Shaping a minibinder for a DUF3024 domain-containing protein

A tryptophan sits one residue from the end of the target, a DUF3024 domain-containing protein from Bacillota. It belongs to a site of loops and strands that mixes nonpolar and charged side chains. All structures and outcomes here are computed by a structural model, and none has been checked by measurement.

Target sequence: MVLNELIRRRVEKLLGDYCENRIPMHVRNKIKLGYGIRGNSVTLFEERKSYQGEEWIKTNIAQFRYNQDDNKWSLYWWRHTGRWYRYEDVKPNSNFEVLLEEVEKDPLCIFWG

Starting binder, 68 residues: NYGGGEAYELMKAYSEEHPEEVLAVENDKDFKKFVKMFNKKYKRDFDKDLLKYFFDRFAKRVKLRAAQ

Backbone model:
């Protein structure tokens, strides 16, 4: 399944603004934030330039999964073992912004580091 | 496998090895001194704002662990 167009546009606006505003402009040649949408999954990631300064290395931060049956988003965190795990401290929520705020607050320090 | 930005990896390692020095940074004046020390230690000239981006993340983690 893929996201409804209205939902997709809302996510693109929210994450576009989030990624654009979080990184100071003058360091964006070394660090940037991005997101990808695949099916009902939205992945937030950070890219850092390598030692040689020639390539961007991607690190997963958070994943938001949309469930069409109840119209709610679920939040996942990336475990260093290479798997996404459900973030249990916040239950599924129809408001994408609530989950994005949780990622920004990161009270357990598991999304950003 | 070394895949991240050098500033990220060095700051992460420093915060794990010297958590008390990270906790000692309480204001911008302290952070400016930290930046000078950090760049001298690793023989680098990292941008202060680049270091602050990563420092704030790792300092939060150090504070969380200290409170447990």

Target residues are marked as such, and all others are the binder's. The binder's fourth helix supplies most contacts, running from the target's His26, past its Ile31 and Glu46, to its Cys109 and Trp112. Each design is built on the best so far, called the working design, and compared with it.

With Gly4→Val + Arg61→Leu, the working design is predicted to remain much the better binder. The variant finds no reliable placement on the target. Loop residue Gly4 only grazes target Arg48 and Lys49, whereas Arg61, in the helix, rests on target Cys109 and Gly113 and hydrogen-bonds to the latter's backbone. Leucine's side chain cannot make that bond, and valine may restrict the loop.

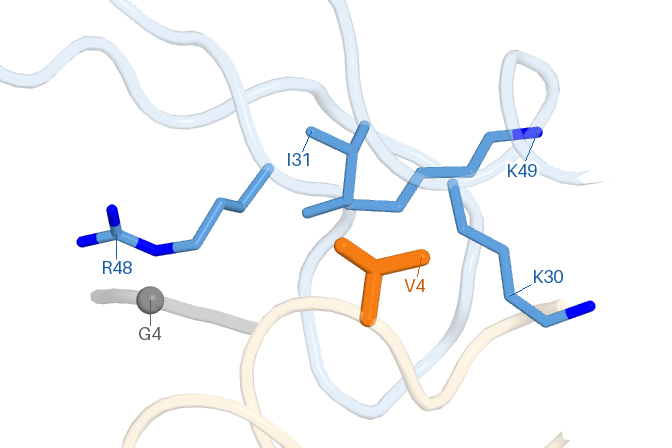
Gly4→Val laid onto the earlier pose near target Arg48 and Lys49, with the old side chain gray, the new one orange and target residues blue. Here and below, any dashes link polar atoms that lie close in one sampled model; the discussion ignores those that don't recur across predictions.

Tyr2→Trp + Tyr53→Glu is a probable large impairment, again without a dependable pose. Tyr2 lies against target Tyr51. Tyr53, in the helix, covers target Ile23 and Ile31 and hydrogen-bonds to target Arg22 and Glu46. Glutamate would replace its ring with a negative charge beside another, a plausible but unisolated cause.

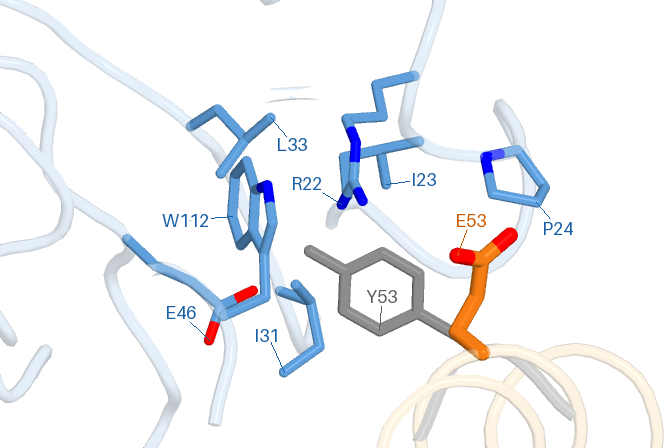
Tyr53→Glu laid onto the earlier pose, with target Arg22, Ile23, Ile31 and Glu46.

Upon Tyr2→Leu + Arg61→Tyr, the complex is predicted to form less readily. Leu2 preserves the contact with target Tyr51. Tyr61 still meets target Cys109 but loses both packing and hydrogen bonding with target Gly113, suggesting that a rigid ring fits here less well than a flexible chain.

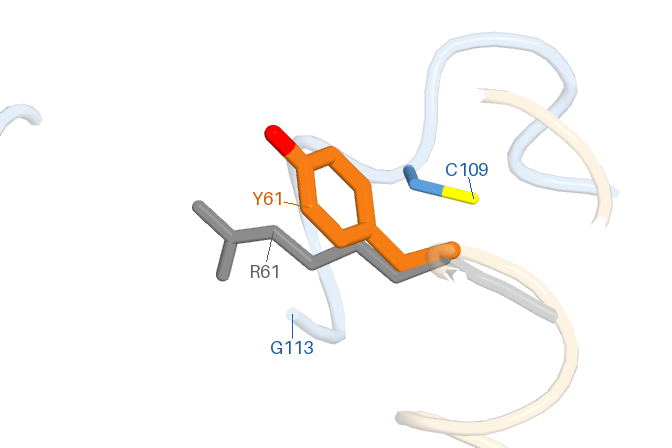
Arg61→Tyr beside target Cys109 and Gly113.

Following Asp49→Leu + Lys60→Arg, the modelled complex is less stable. Both sit in the helix. Arg60 reproduces the lysine's hydrogen bonds to the backbone of target Lys105 and Asp106. Leu49 touches target His26 but cannot hydrogen-bond to it as aspartate does, a possible cost that new packing by Tyr53 and Phe58 does not offset.

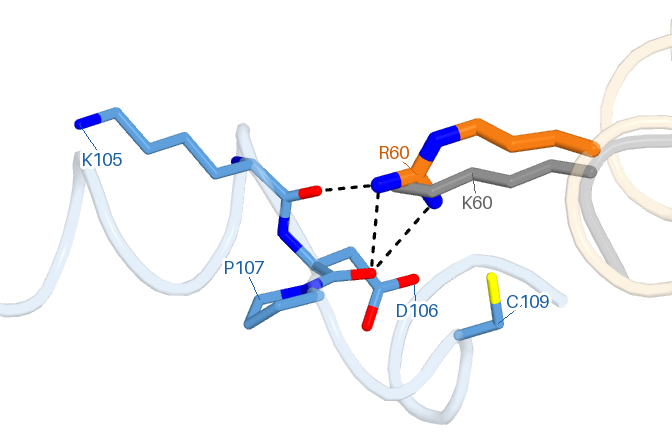
Lys60→Arg with target Lys105, Asp106 and Cys109.

For Gly3→Ser + Gly4→Asn, the predicted change in binding is a large decrease. Position 3 has no lasting contact before or after, and Asn4 gains one with target Lys30. The contacts do not explain the loss, though the loop may need backbone angles that come easily to glycine.

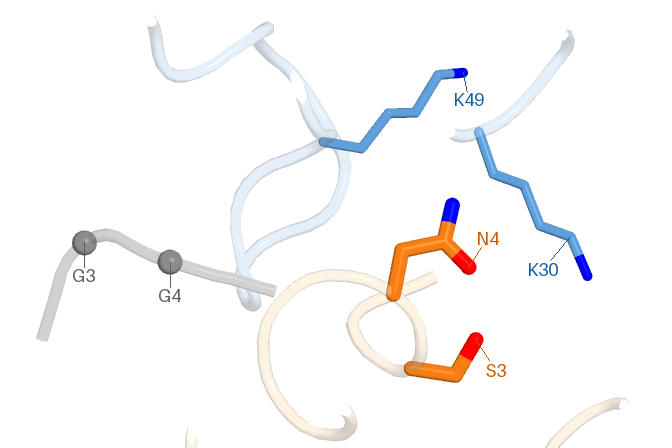
Gly3→Ser + Gly4→Asn near target Lys30 and Lys49, with the old binder laid onto the new pose.

If Asp49→Glu + Arg57→Phe goes ahead, the working design is expected to stay the better binder. Arg57, in the helix, forms a salt bridge with target Glu46 and a hydrogen bond to the backbone of target Trp112. Phe57 offers only packing, on target Cys109, Trp112 and Gly113. Glu49 and Arg61 also lose their hydrogen bonds, so the cost may be shared.

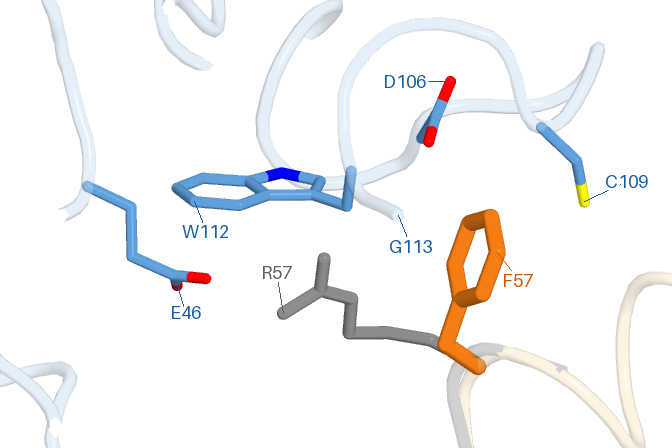
Arg57→Phe with target Glu46, Cys109, Trp112 and Gly113.

Gly4→Phe + Arg57→Thr is a probable severe impairment, and the model cannot place the variant with confidence. Threonine is uncharged and probably too short to span target Glu46 and Trp112, while phenylalanine adds bulk to the glycine loop. Either could be responsible.

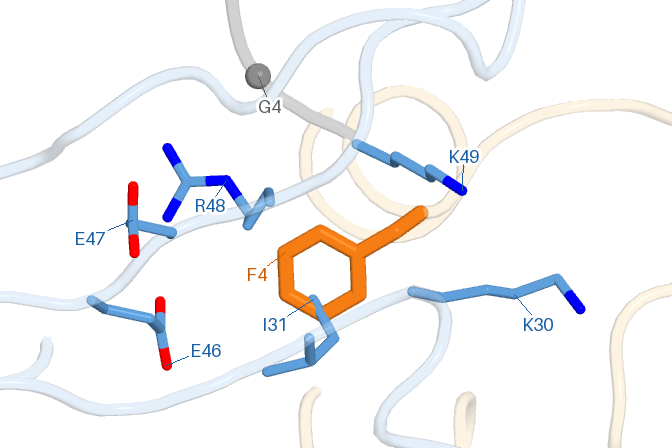
Gly4→Phe laid onto the earlier pose, with target Lys30, Ile31, Arg48 and Lys49.

Upon Asp47→Glu + Arg61→Lys, the complex is predicted to form more readily. Loop residue 47 gives up its hydrogen bond to target His26 and now just brushes it. Lys61 keeps the packing on target Cys109 and Gly113 without the hydrogen bond. Meanwhile Leu50, Tyr53 and Phe58 gain contacts with target Lys30, Pro24 and Gly113 respectively, so the helix may seat better. Both mutations enter the working design.

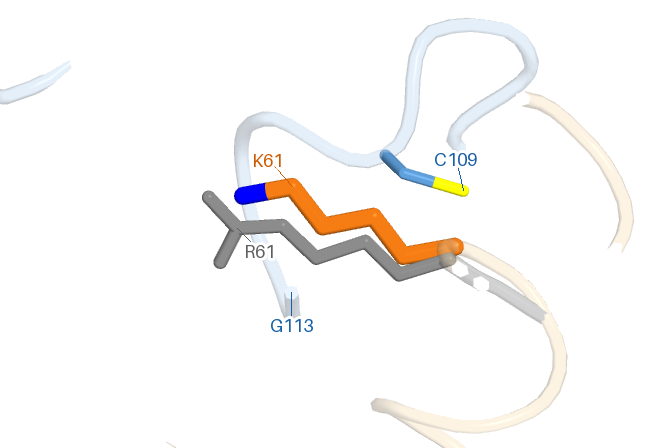
Arg61→Lys beside target Cys109 and Gly113.

Following Asn1→Gln + Phe54→Tyr, the computed complex is less stable. Position 1 loses a faint contact with target Lys30, and Tyr54, in the helix, meets target Ile31 as phenylalanine does. Glu47 gains a salt bridge to target Lys30, but Gly4 loses a backbone hydrogen bond to target Lys49. The added hydroxyl may disturb that loop.

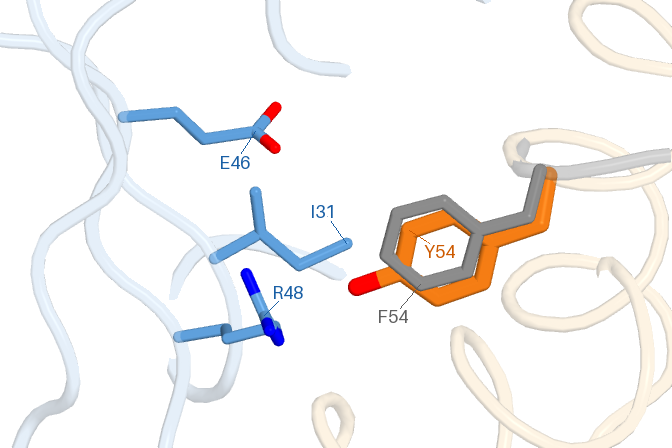
Phe54→Tyr with target Ile31, Glu46 and Arg48.

For Glu6→Phe + Asp49→Thr, predicted binding falls sharply. Loop residue 6 still rests on target Tyr51, and Thr49 both touches and hydrogen-bonds to target His26. Leu50 slips off target Lys30, which hardly explains so large a drop. Both mutations remove a negative charge, which may matter near the target's basic side chains.

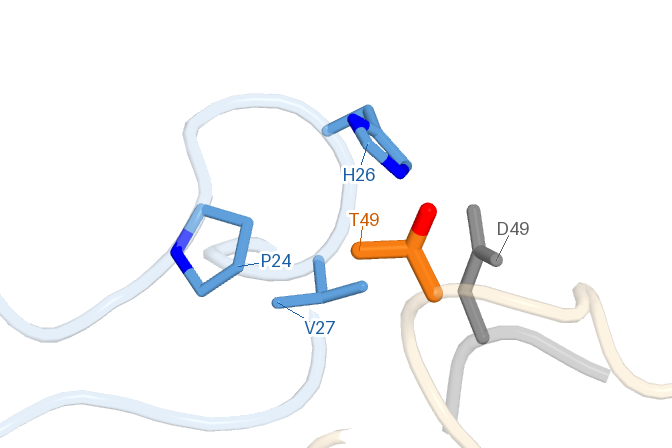
Asp49→Thr with target Pro24, His26 and Val27.

With Glu6→Lys + Phe54→Tyr, the working design is expected to keep its advantage. Lys6 and Tyr54 retain the contacts with target Tyr51 and Ile31. Once more Glu47 pairs with target Lys30 and Gly4 loses its backbone bond, hinting that the shared tyrosine causes this shift. Reversing the charge at position 6 may add a cost.

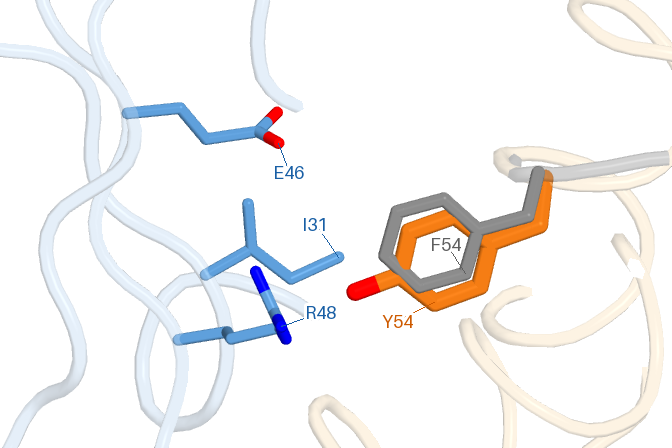
Phe54→Tyr beside target Ile31 and Arg48.

Arg57→His + Lys61→Trp is a probable large impairment. His57 keeps the hydrogen bond to the backbone of target Trp112 but loses the salt bridge to target Glu46. Trp61 and Phe58 lose contact with target Gly113, although His57 and Tyr8 gain it. Two new rings may crowd the end of the target's chain.

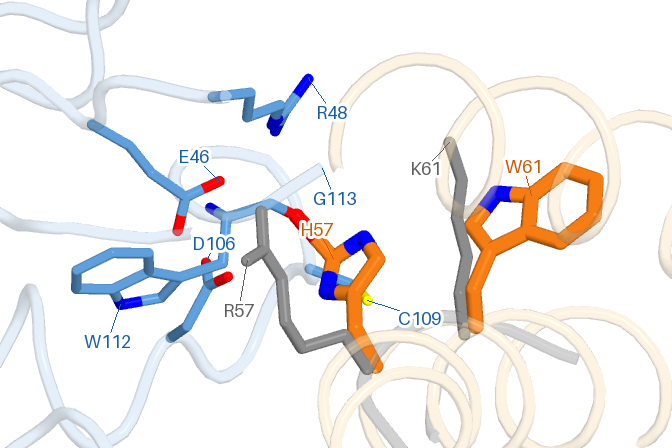
Arg57→His + Lys61→Trp with target Glu46, Cys109, Trp112 and Gly113.

Upon Gly3→Pro + Glu6→Asp, the complex is predicted to form more readily. Pro3 only skims target Gln52, while residue 6 leaves target Tyr51 for a salt bridge with target Arg48, as Glu9 also pairs with that arginine. Gly4 and Gly5 release the backbone of target Lys49, and Arg44 and Asp45 replace Tyr2 at target Tyr51. The stiffer proline and shorter acid may together reshape the loop for better charge pairing. Both join the working design.

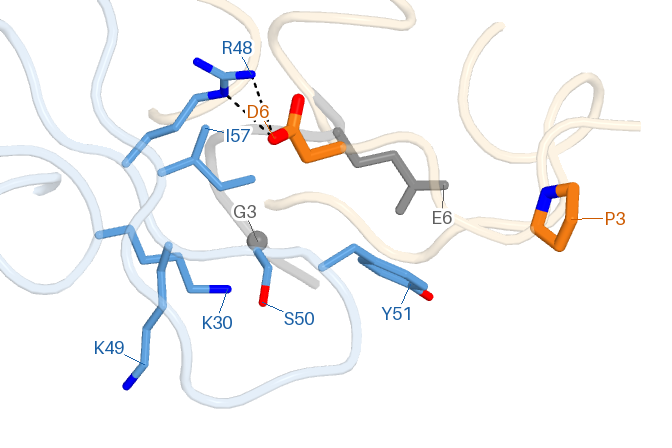
Gly3→Pro + Glu6→Asp with target Arg48, Lys49 and Tyr51.

Following Phe46→Val + Arg57→Tyr, the modelled complex is about equally stable, and the working design stands. Loop residue 46 loses its contact with target Tyr51. Tyr57 gives up the salt bridge and backbone bond, but hydrogen-bonds to target Arg22 and lies on target Trp112 and Gly113. Its hydroxyl, which phenylalanine lacks, may compensate.

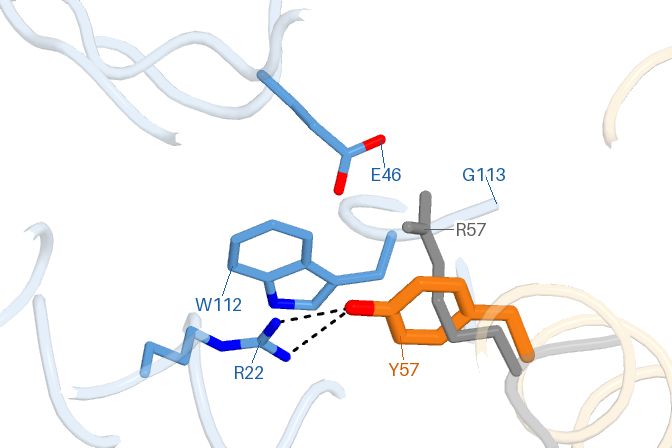
Arg57→Tyr with target Arg22, Glu46, Trp112 and Gly113.

For Leu50→Asn + Arg57→Glu, predicted binding drops steeply, and no trustworthy pose emerges. Leu50, in the helix, covers target Lys30 and Ile31, a job poorly suited to polar asparagine. Glu57 would face target Glu46 with like charge. Both are plausible causes.

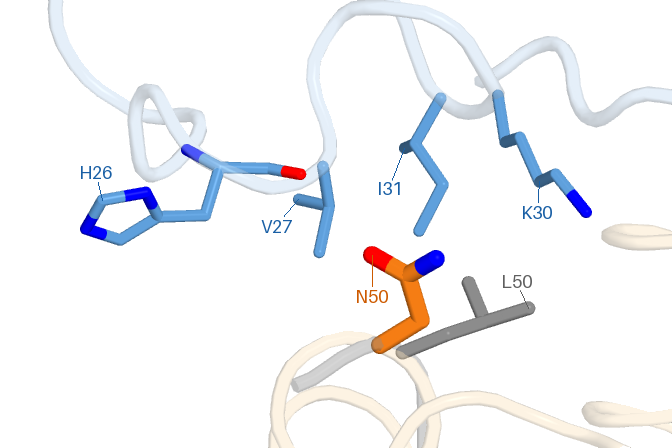
Leu50→Asn laid onto the earlier pose, with target His26, Lys30 and Ile31.

If Phe54→Tyr + Lys61→Arg goes ahead, the working design is expected to be roughly matched, so neither mutation is kept. Both residues preserve their packing, though Asp45 loses its hydrogen bond to target Tyr51. Tyr54 may be tolerated now because the loop no longer relies on Gly4's backbone bond.

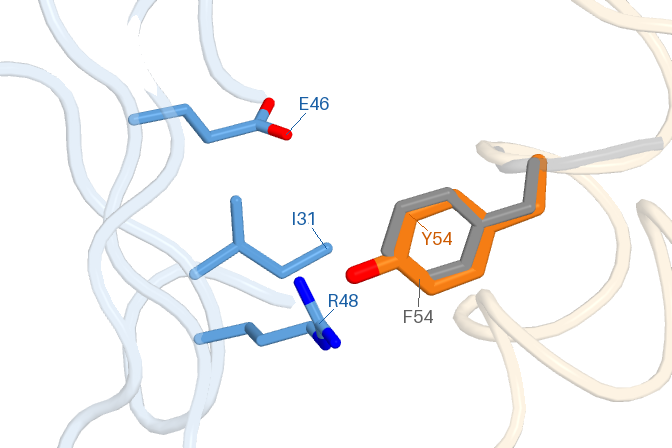
Phe54→Tyr near target Ile31, Glu46 and Arg48.

The best design carries Gly3→Pro + Glu6→Asp + Asp47→Glu + Arg61→Lys. It is predicted to bind far better than the starting binder, and its interface is modelled with confidence.

Final sequence: NYPGGDAYELMKAYSEEHPEEVLAVENDKDFKKFVKMFNKKYKRDFEKDLLKYFFDRFAKKVKLRAAQ

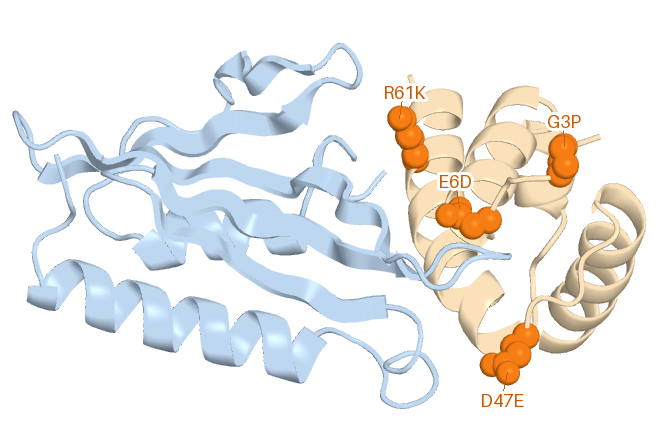
The final complex, with the target pale blue, the binder pale orange and side chains that differ from the start as orange spheres.

Because every mutation comes paired, lessons about single positions are inferences. The predictions favor a helix with Leu50, Tyr53 and Phe54 over target Ile31, and Leu64 against target Leu108 and Cys109. They favor arginine at 57, linking target Glu46 and Trp112, with tyrosine a possible alternative. Long, flexible basic chains suit positions 60 and 61, and aspartate suits 49, beside target His26. Outside that helix, the preference is for acids at 6 and 9 facing target Arg48, with proline at 3 and glycine at 4.

The predictions argue against replacing Gly4, against rings or leucine at 61, and against stripping the acid from 6 or 49. They also disfavor a polar residue at 50, and negative charge at 53 or 57, where the target presents its own Glu46.